Target, Enhancer of rudimentary homolog: MSHTILLVQPTKRPEGRTYTDYESVNGCMEGVCKLYEEHWKRMNPNSPSITYNISQLCDFIDDVADLSCFVYQADTQTYQPYNKDWIKEKIDMLLC

Starting nanobody, numbered sequentially along the chain: QVQLQESGGGLVQAGGSLRLSCAASGRLSSNSYMGWFRQAPGTEREFVAAITVGEGWPYYADSVKGRFTISIDKAKNTVYLQMNSLKPEDTAVYYCAAIEDTGYKPLIIYWGQGTQVTVSS

Predicted complex (target, then binder):
């Protein structure tokens, strides 16, 4: 089981700072997408549906004040940390 | 290369407090983290707390939020974990970690040797 920890600081303000534990890397990446979708809904409250492309999602990720994930490695019993660039690449692979 | 020196573990009664320290040799970038993980026998190593080196932004696992406080002294390259209201469930080996962003993916993680914290009922 490759449970994955996500650390998020959405803005420089402390509100919204979160730790989340996911059961998988894919679950964590879906969680990142949901963060953007919630942001998008706040910016577009009257829109009947959510529409965005990968470039908009990547811009959101770049603008987040702090974002990283730590993937559990059962074979070494330790964590591998990954930054925004890795997260963007992983999400792109999942959507393509 | 980063080396980590931990201190502050020990035996304490439930409801008590301990303060862990971890000094890092070498320089960590402002994008780096320092933090703590813990492992009880027969369990996976679990996240406890982390702090960004540059900005000092703390993160806490849900199980310790409100009881533990992480802080950093950037001049000494040292992270502290103040553990209050300790419970027997907090009994574990606590490992200091440093996460260095060198421009590579994945990032580099360094581990301390671990310090035992035992909370008696």
């Amino acid at each position: 089981m490759s449970h994955t920890i996500l650390l998020v600081q959405p803005t420089k303000r402390p509100e919204g700072r979160t730790y989340t534990d996911y059961e998988s890397v894919n679950g964590c990446m879906e969680g990142v997408c949901k963060l953007y979708e919630e942001h998008w809904k706040r910016m577009n409250p009257n829109s009947p549906s959510i529409t965005y492309n990968i470039s908009q999602l990547c811009d959101f990720i770049d603008d987040v004040a702090d974002l990283s994930c730590f993937v559990y490695q059962a074979d070494t019993q330790t964590y591998q940390p990954y930054n925004k660039d890795w997260i963007k690449e992983k999400i792109d692979m999942l959507l393509c | 290369q980063v080396q980590l020196q931990e201190s502050g573990g020990g035996l304490v009664q439930a409801g008590g407090s301990l303060r862990l320290s971890c000094a890092a040799s070498g320089r960590l970038s402002s994008n780096s983290y320092m933090g703590w993980f813990r492992q009880a026998p027969g369990t996976e190593r679990e996240f406890v707390a982390a702090i960004t080196v540059g900005e000092g932004w703390p993160y806490y696992a849900d199980s310790v939020k409100g009881r533990f406080t992480i802080s950093i002294d950037k001049a000494k390259n040292t992270v502290y974990l103040q553990m209050n209201s300790l419970k027997p469930e907090d009994t574990a080996v606590y490992y200091c970690a440093a996460i260095e962003d060198t421009g590579y993916k994945p990032l580099i993680i360094y581990w301390g040797q671990g310090t035992q914290v035992t909370v008696s009922s």

Every structure and outcome here comes from prediction, not from measurement.

## Variant 1: Y33->P

The predicted outcome of Y33->P is a large loss of binding. In the starting design, the incumbent, this CDR1 tyrosine rests against target L7, D66 and S68 and hydrogen-bonds to the last two. With proline, no reliable complex emerges. Proline has neither the aromatic ring nor the hydroxyl, and may also distort the backbone.

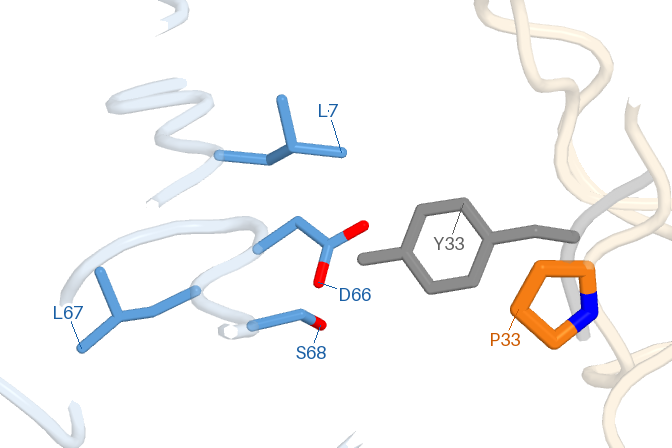
Y33->P beside target L7, D66 and S68, with the old side chain gray, the new one orange and target residues blue. Throughout, dashed lines are the polar contacts of just the one model drawn; the text follows the consensus of the predictions, so the two can differ.

## Variant 2: Y33->L

Carrying Y33->L, the binder is predicted to bind far worse than the incumbent. Again it cannot be placed on the target with confidence. Leucine is hydrophobic and gentler on a backbone than proline, but cannot replace the hydrogen bonds to target D66 and S68. Nonpolar bulk alone appears insufficient.

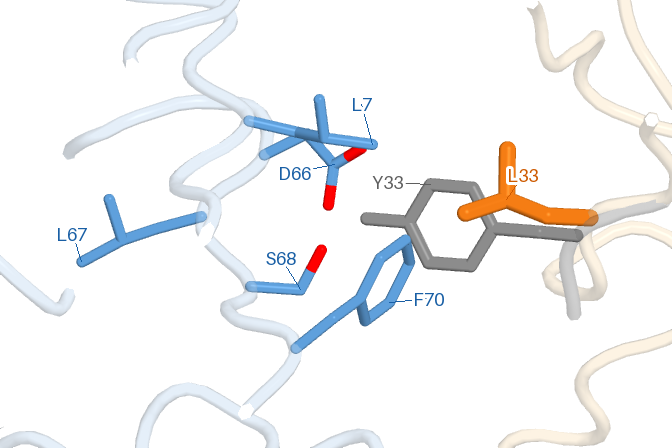
Y33->L with target L7, D66, S68 and F70.

## Variant 3: Y33->W

If Y33->W is introduced, the computed verdict is severe impairment. Tryptophan keeps an aromatic surface, yet gives no dependable pose. It is larger than tyrosine and lacks the hydroxyl, which suggests that the site at target L7, D66 and S68 needs both tyrosine's shape and its polar tip.

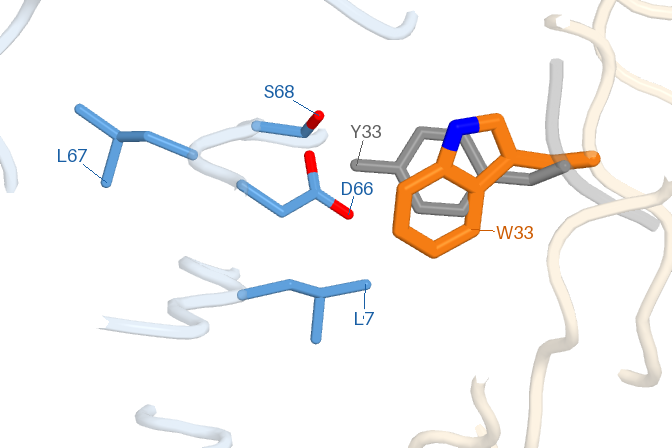
Y33->W with target L7, D66 and S68.

## Variant 4: Y59->H

The modelled outcome of Y59->H is a loss of binding. In CDR2, Y59 lies against target L7, V8 and R17 and hydrogen-bonds to target D66. Histidine keeps all of these, so the contacts do not explain the loss. Its smaller, more polar ring may fill the space less well.

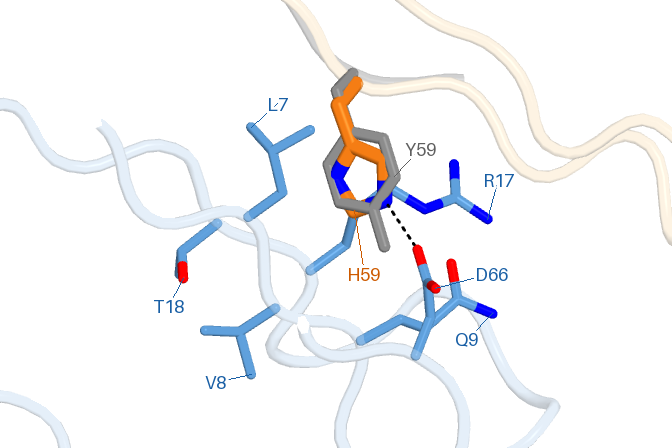
Y59->H with target L7, V8, R17 and D66.

## Variant 5: K105->L

With K105->L, the binder is expected to bind much like the incumbent. The CDR3 lysine touches target D85 and W86 and forms a salt bridge with target E89, whereas leucine keeps only W86. Elsewhere, binder Y59 gains target T18, binder P106 and W111 lose packing, and binder L107 loses its backbone hydrogen bond with target P81. The salt bridge seems dispensable, as exposed ion pairs often are, but without a gain K105 stays.

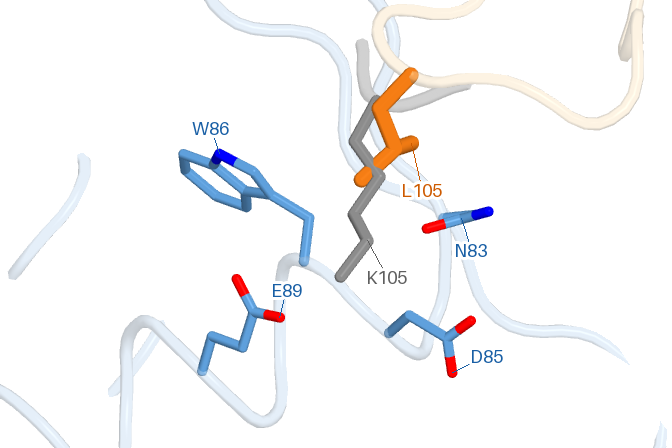
K105->L with target D85, W86 and E89.

## Variant 6: Y59->R

Introducing Y59->R sharply impairs predicted binding. No trustworthy pose remains from which to read new contacts. Arginine could in principle pair with target D66, but it replaces a ring with a flexible chain and would bring positive charge near target R17. Either change could account for the result.

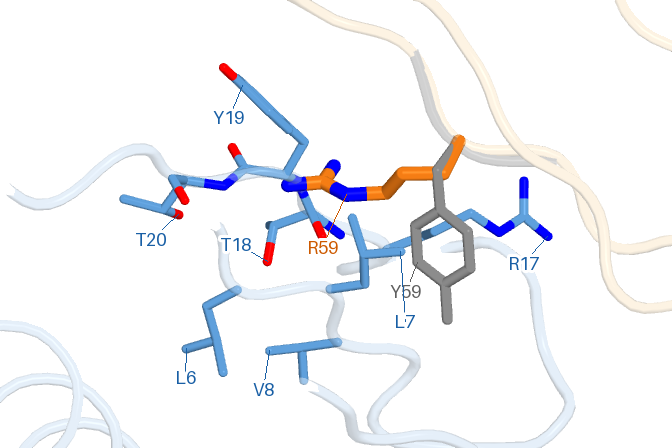
Y59->R laid onto the earlier design's pose, with target L7, V8, R17 and Y19.

## Variant 7: I99->V

The computed outcome of I99->V is no real change in binding. Both side chains at this CDR3 position meet target F70 and P81, although binder F37 loses its contact with F70 in the variant. Isoleucine's extra carbon seems to add little. The starting design remains the incumbent.

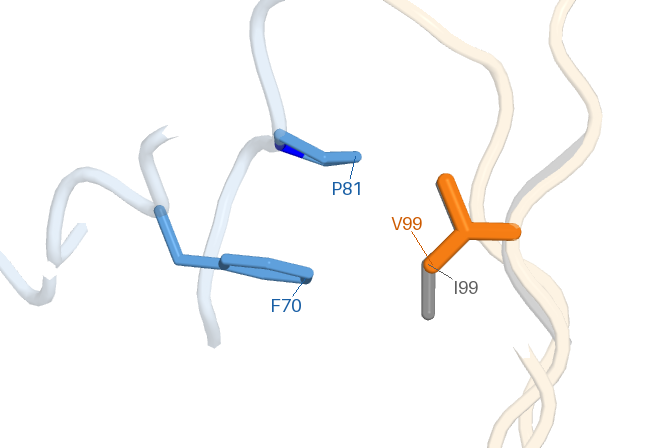
I99->V with target F70 and P81.

## Variant 8: Y33->D

Carrying Y33->D, the binder is modelled as binding far worse than the incumbent. It docks differently, with the aspartate forming a salt bridge to target R17 and a hydrogen bond to target Y19. In the original pose, a carboxylate would probably be repelled by target D66. The new polar contacts apparently do not make up for the missing tyrosine, so Y33 stays.

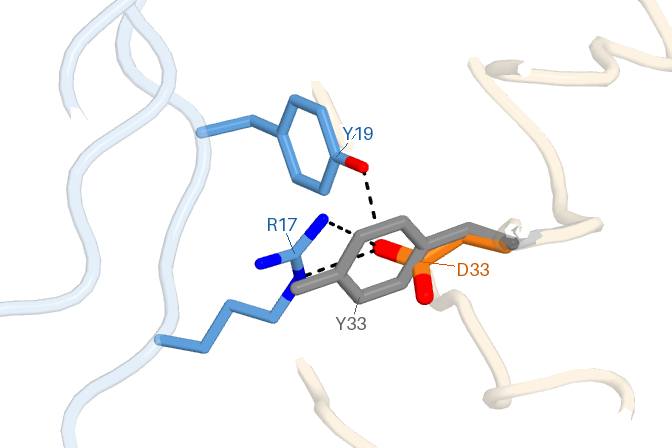
Y33->D with target R17 and Y19, the old binder laid onto the new pose.

## Variant 9: I108->M

If I108->M is introduced, the predicted verdict is improvement. Isoleucine at this CDR3 position has no stable contact with the target, and methionine only grazes target P81. So little contact hardly explains the gain, though a flexible, unbranched side chain may help the loop settle. This variant becomes the incumbent.

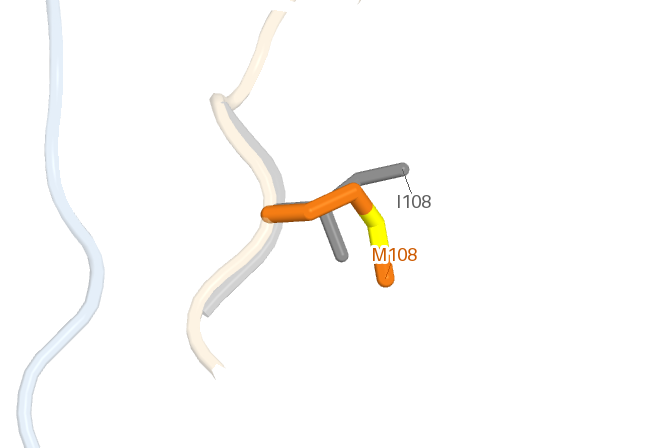
I108->M, with no target residue near enough to be drawn.

## Variant 10: I99->T

The predicted outcome of I99->T is a gain in binding. Threonine keeps isoleucine's contacts with target F70 and P81. Binder Y33 now reaches target F70 and binder K105 meets target W86, while binder L107 loses a backbone hydrogen bond to target Q80 and its contact with target Y82.

Similarly sized valine made no difference, so the hydroxyl may matter, although it makes no evident bond to the target and valine was tested without M108. The incumbent now carries T99 and M108.

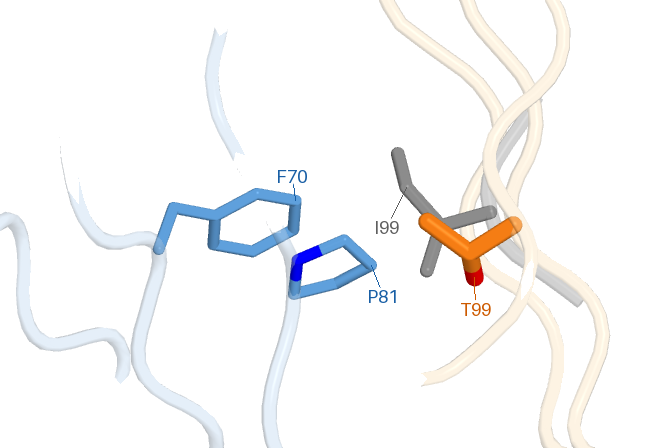
I99->T with target F70 and P81.

## Variant 11: W57->F

With W57->F, the binder is expected to bind worse than the incumbent. The CDR2 tryptophan spans target Q9, K12, A65 and D66. Phenylalanine no longer reaches A65, and binder Y59 loses its contact with target R17. The smaller ring probably covers too little of this patch.

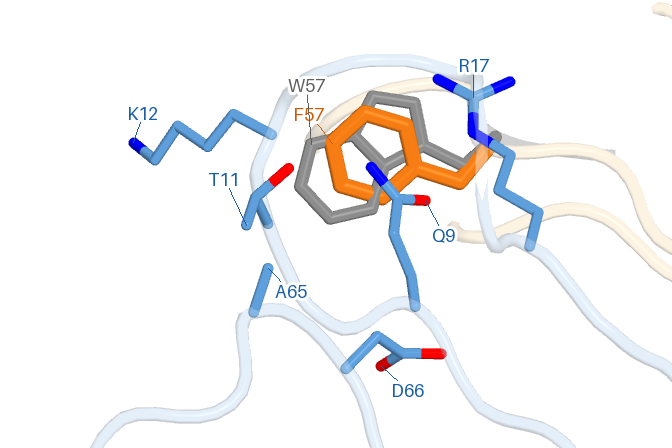
W57->F with target Q9, K12, R17, A65 and D66.

## Variant 12: L107->I

Introducing L107->I leaves predicted binding about the same. In CDR3, L107 sits against target P81 and N83 and shares a backbone-to-backbone hydrogen bond with P81. Isoleucine keeps that packing, adds target Y82, and bonds through its backbone to target Q80 instead. The rearrangement brings no clear benefit and is not kept.

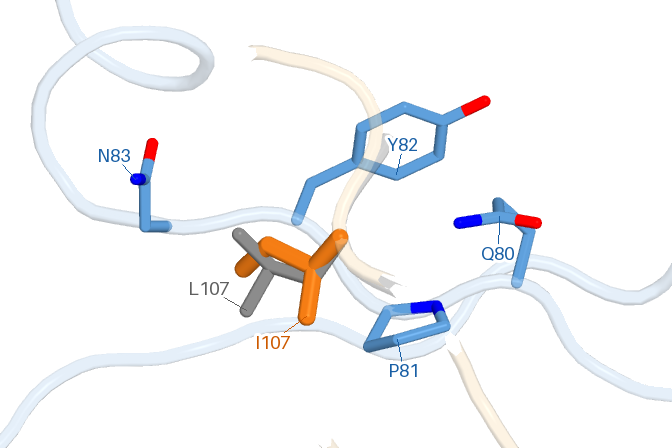
L107->I with target Q80, P81, Y82 and N83.

## Variant 13: W57->I

The modelled outcome of W57->I is a large loss of binding. Isoleucine touches target Q9 and R17 but gives up K12, A65 and D66. New contacts from binder F47 to target L7, and from the backbone of binder P58 to target R17, do not compensate. The decline from tryptophan through phenylalanine to isoleucine suggests that broad, flat surface is what counts here.

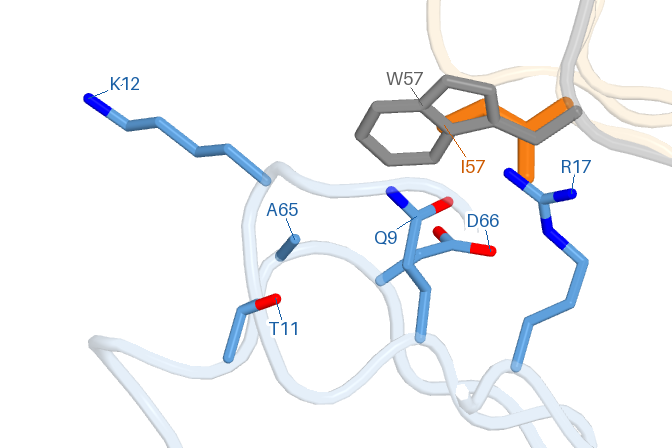
W57->I with target Q9, K12, R17, A65 and D66.

## Variant 14: I109->Y

Carrying I109->Y, the binder is predicted to bind worse than the incumbent. Both residues at this CDR3 position contact target P81. Binder D101 gains a hydrogen bond to target N83 and binder L107 gains target Y82, but binder A61 loses target Y19. The larger ring finds no new partner and may shift the binder unfavorably.

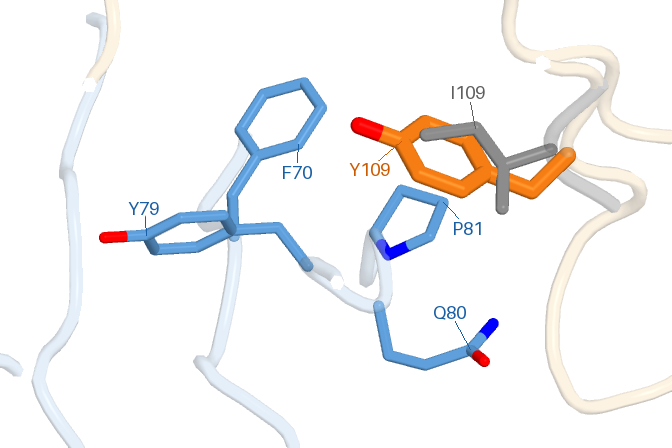
I109->Y with target F70, Y79 and P81.

## Variant 15: I109->L

If I109->L is introduced, the computed verdict is impairment. Leucine keeps target P81 and adds target Y79, while binder W111 trades packing against target T78 for a hydrogen bond to it. These contacts offer no clear cause. Since tyrosine also loses, isoleucine's beta-branched shape may suit this position, and I109 stays.

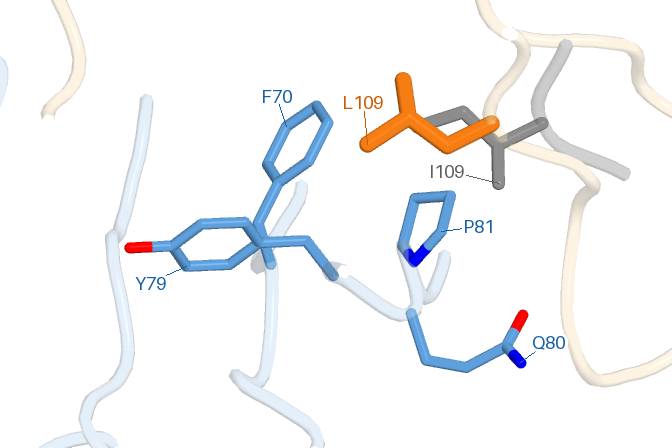
I109->L with target F70, Y79 and P81.

## Variant 16: L107->V

The predicted outcome of L107->V is a gain in binding. Valine still rests against target P81 and N83, and the backbone hydrogen bond moves from target P81 to Q80. Binder D101 gains a hydrogen bond to target N83, and binder W111 reaches target Y79. Binder K105 loses target W86 and its salt bridge to E89, and binder P106 loses target Q80.

Isoleucine made the same backbone switch without a gain, so neither that bond nor beta-branching seems sufficient. Valine's smaller size may let the loop sit better. The substitution is kept.

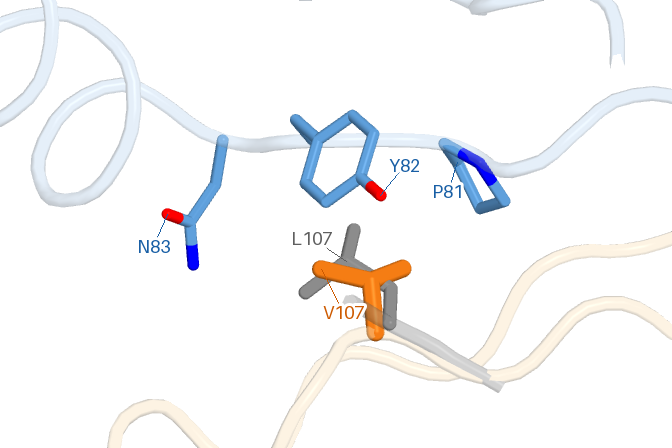
L107->V with target P81, Y82 and N83.

## Final design

The best design combines I99->T, L107->V and I108->M, all in CDR3. Its complex is modelled with confidence, and it is predicted to bind far better than the starting nanobody.

Final sequence: QVQLQESGGGLVQAGGSLRLSCAASGRLSSNSYMGWFRQAPGTEREFVAAITVGEGWPYYADSVKGRFTISIDKAKNTVYLQMNSLKPEDTAVYYCAATEDTGYKPVMIYWGQGTQVTVSS

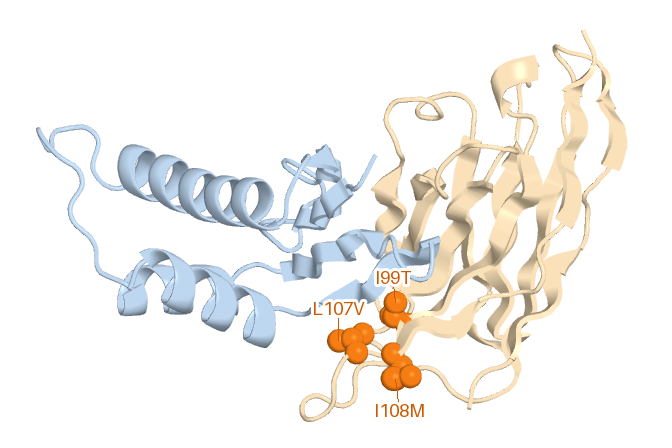
The whole final complex, with the target pale blue, the binder pale orange and binder T99, V107 and M108 as orange spheres.

## What this target wants

The predictions favor three binder aromatics around target D66. Y33 offers a ring to target L7 and F70 and hydrogen bonds to D66 and S68. Y59 covers target L7, V8, R17 and T18 and also bonds to D66. W57 stretches from target Q9 and K12 to A65 and D66. Every replacement tried at these positions weakens predicted binding, even another aromatic, and charged or aliphatic ones do so severely.

Along target F70 and Y79 to N83, the predictions favor compact, beta-branched side chains in CDR3: threonine at 99, valine at 107 and isoleucine at 109, where leucine and tyrosine are best avoided. Methionine is preferred at binder position 108, perhaps indirectly. Framework residues F37, E44, R45, F47, A61 and W111 complete the binder's interface, but their preferences are untested.

The salt bridge from binder K105 appears optional. Additional contacts are no guarantee of better predicted binding, and the gains come from modest CDR3 changes that leave the aromatic anchors intact.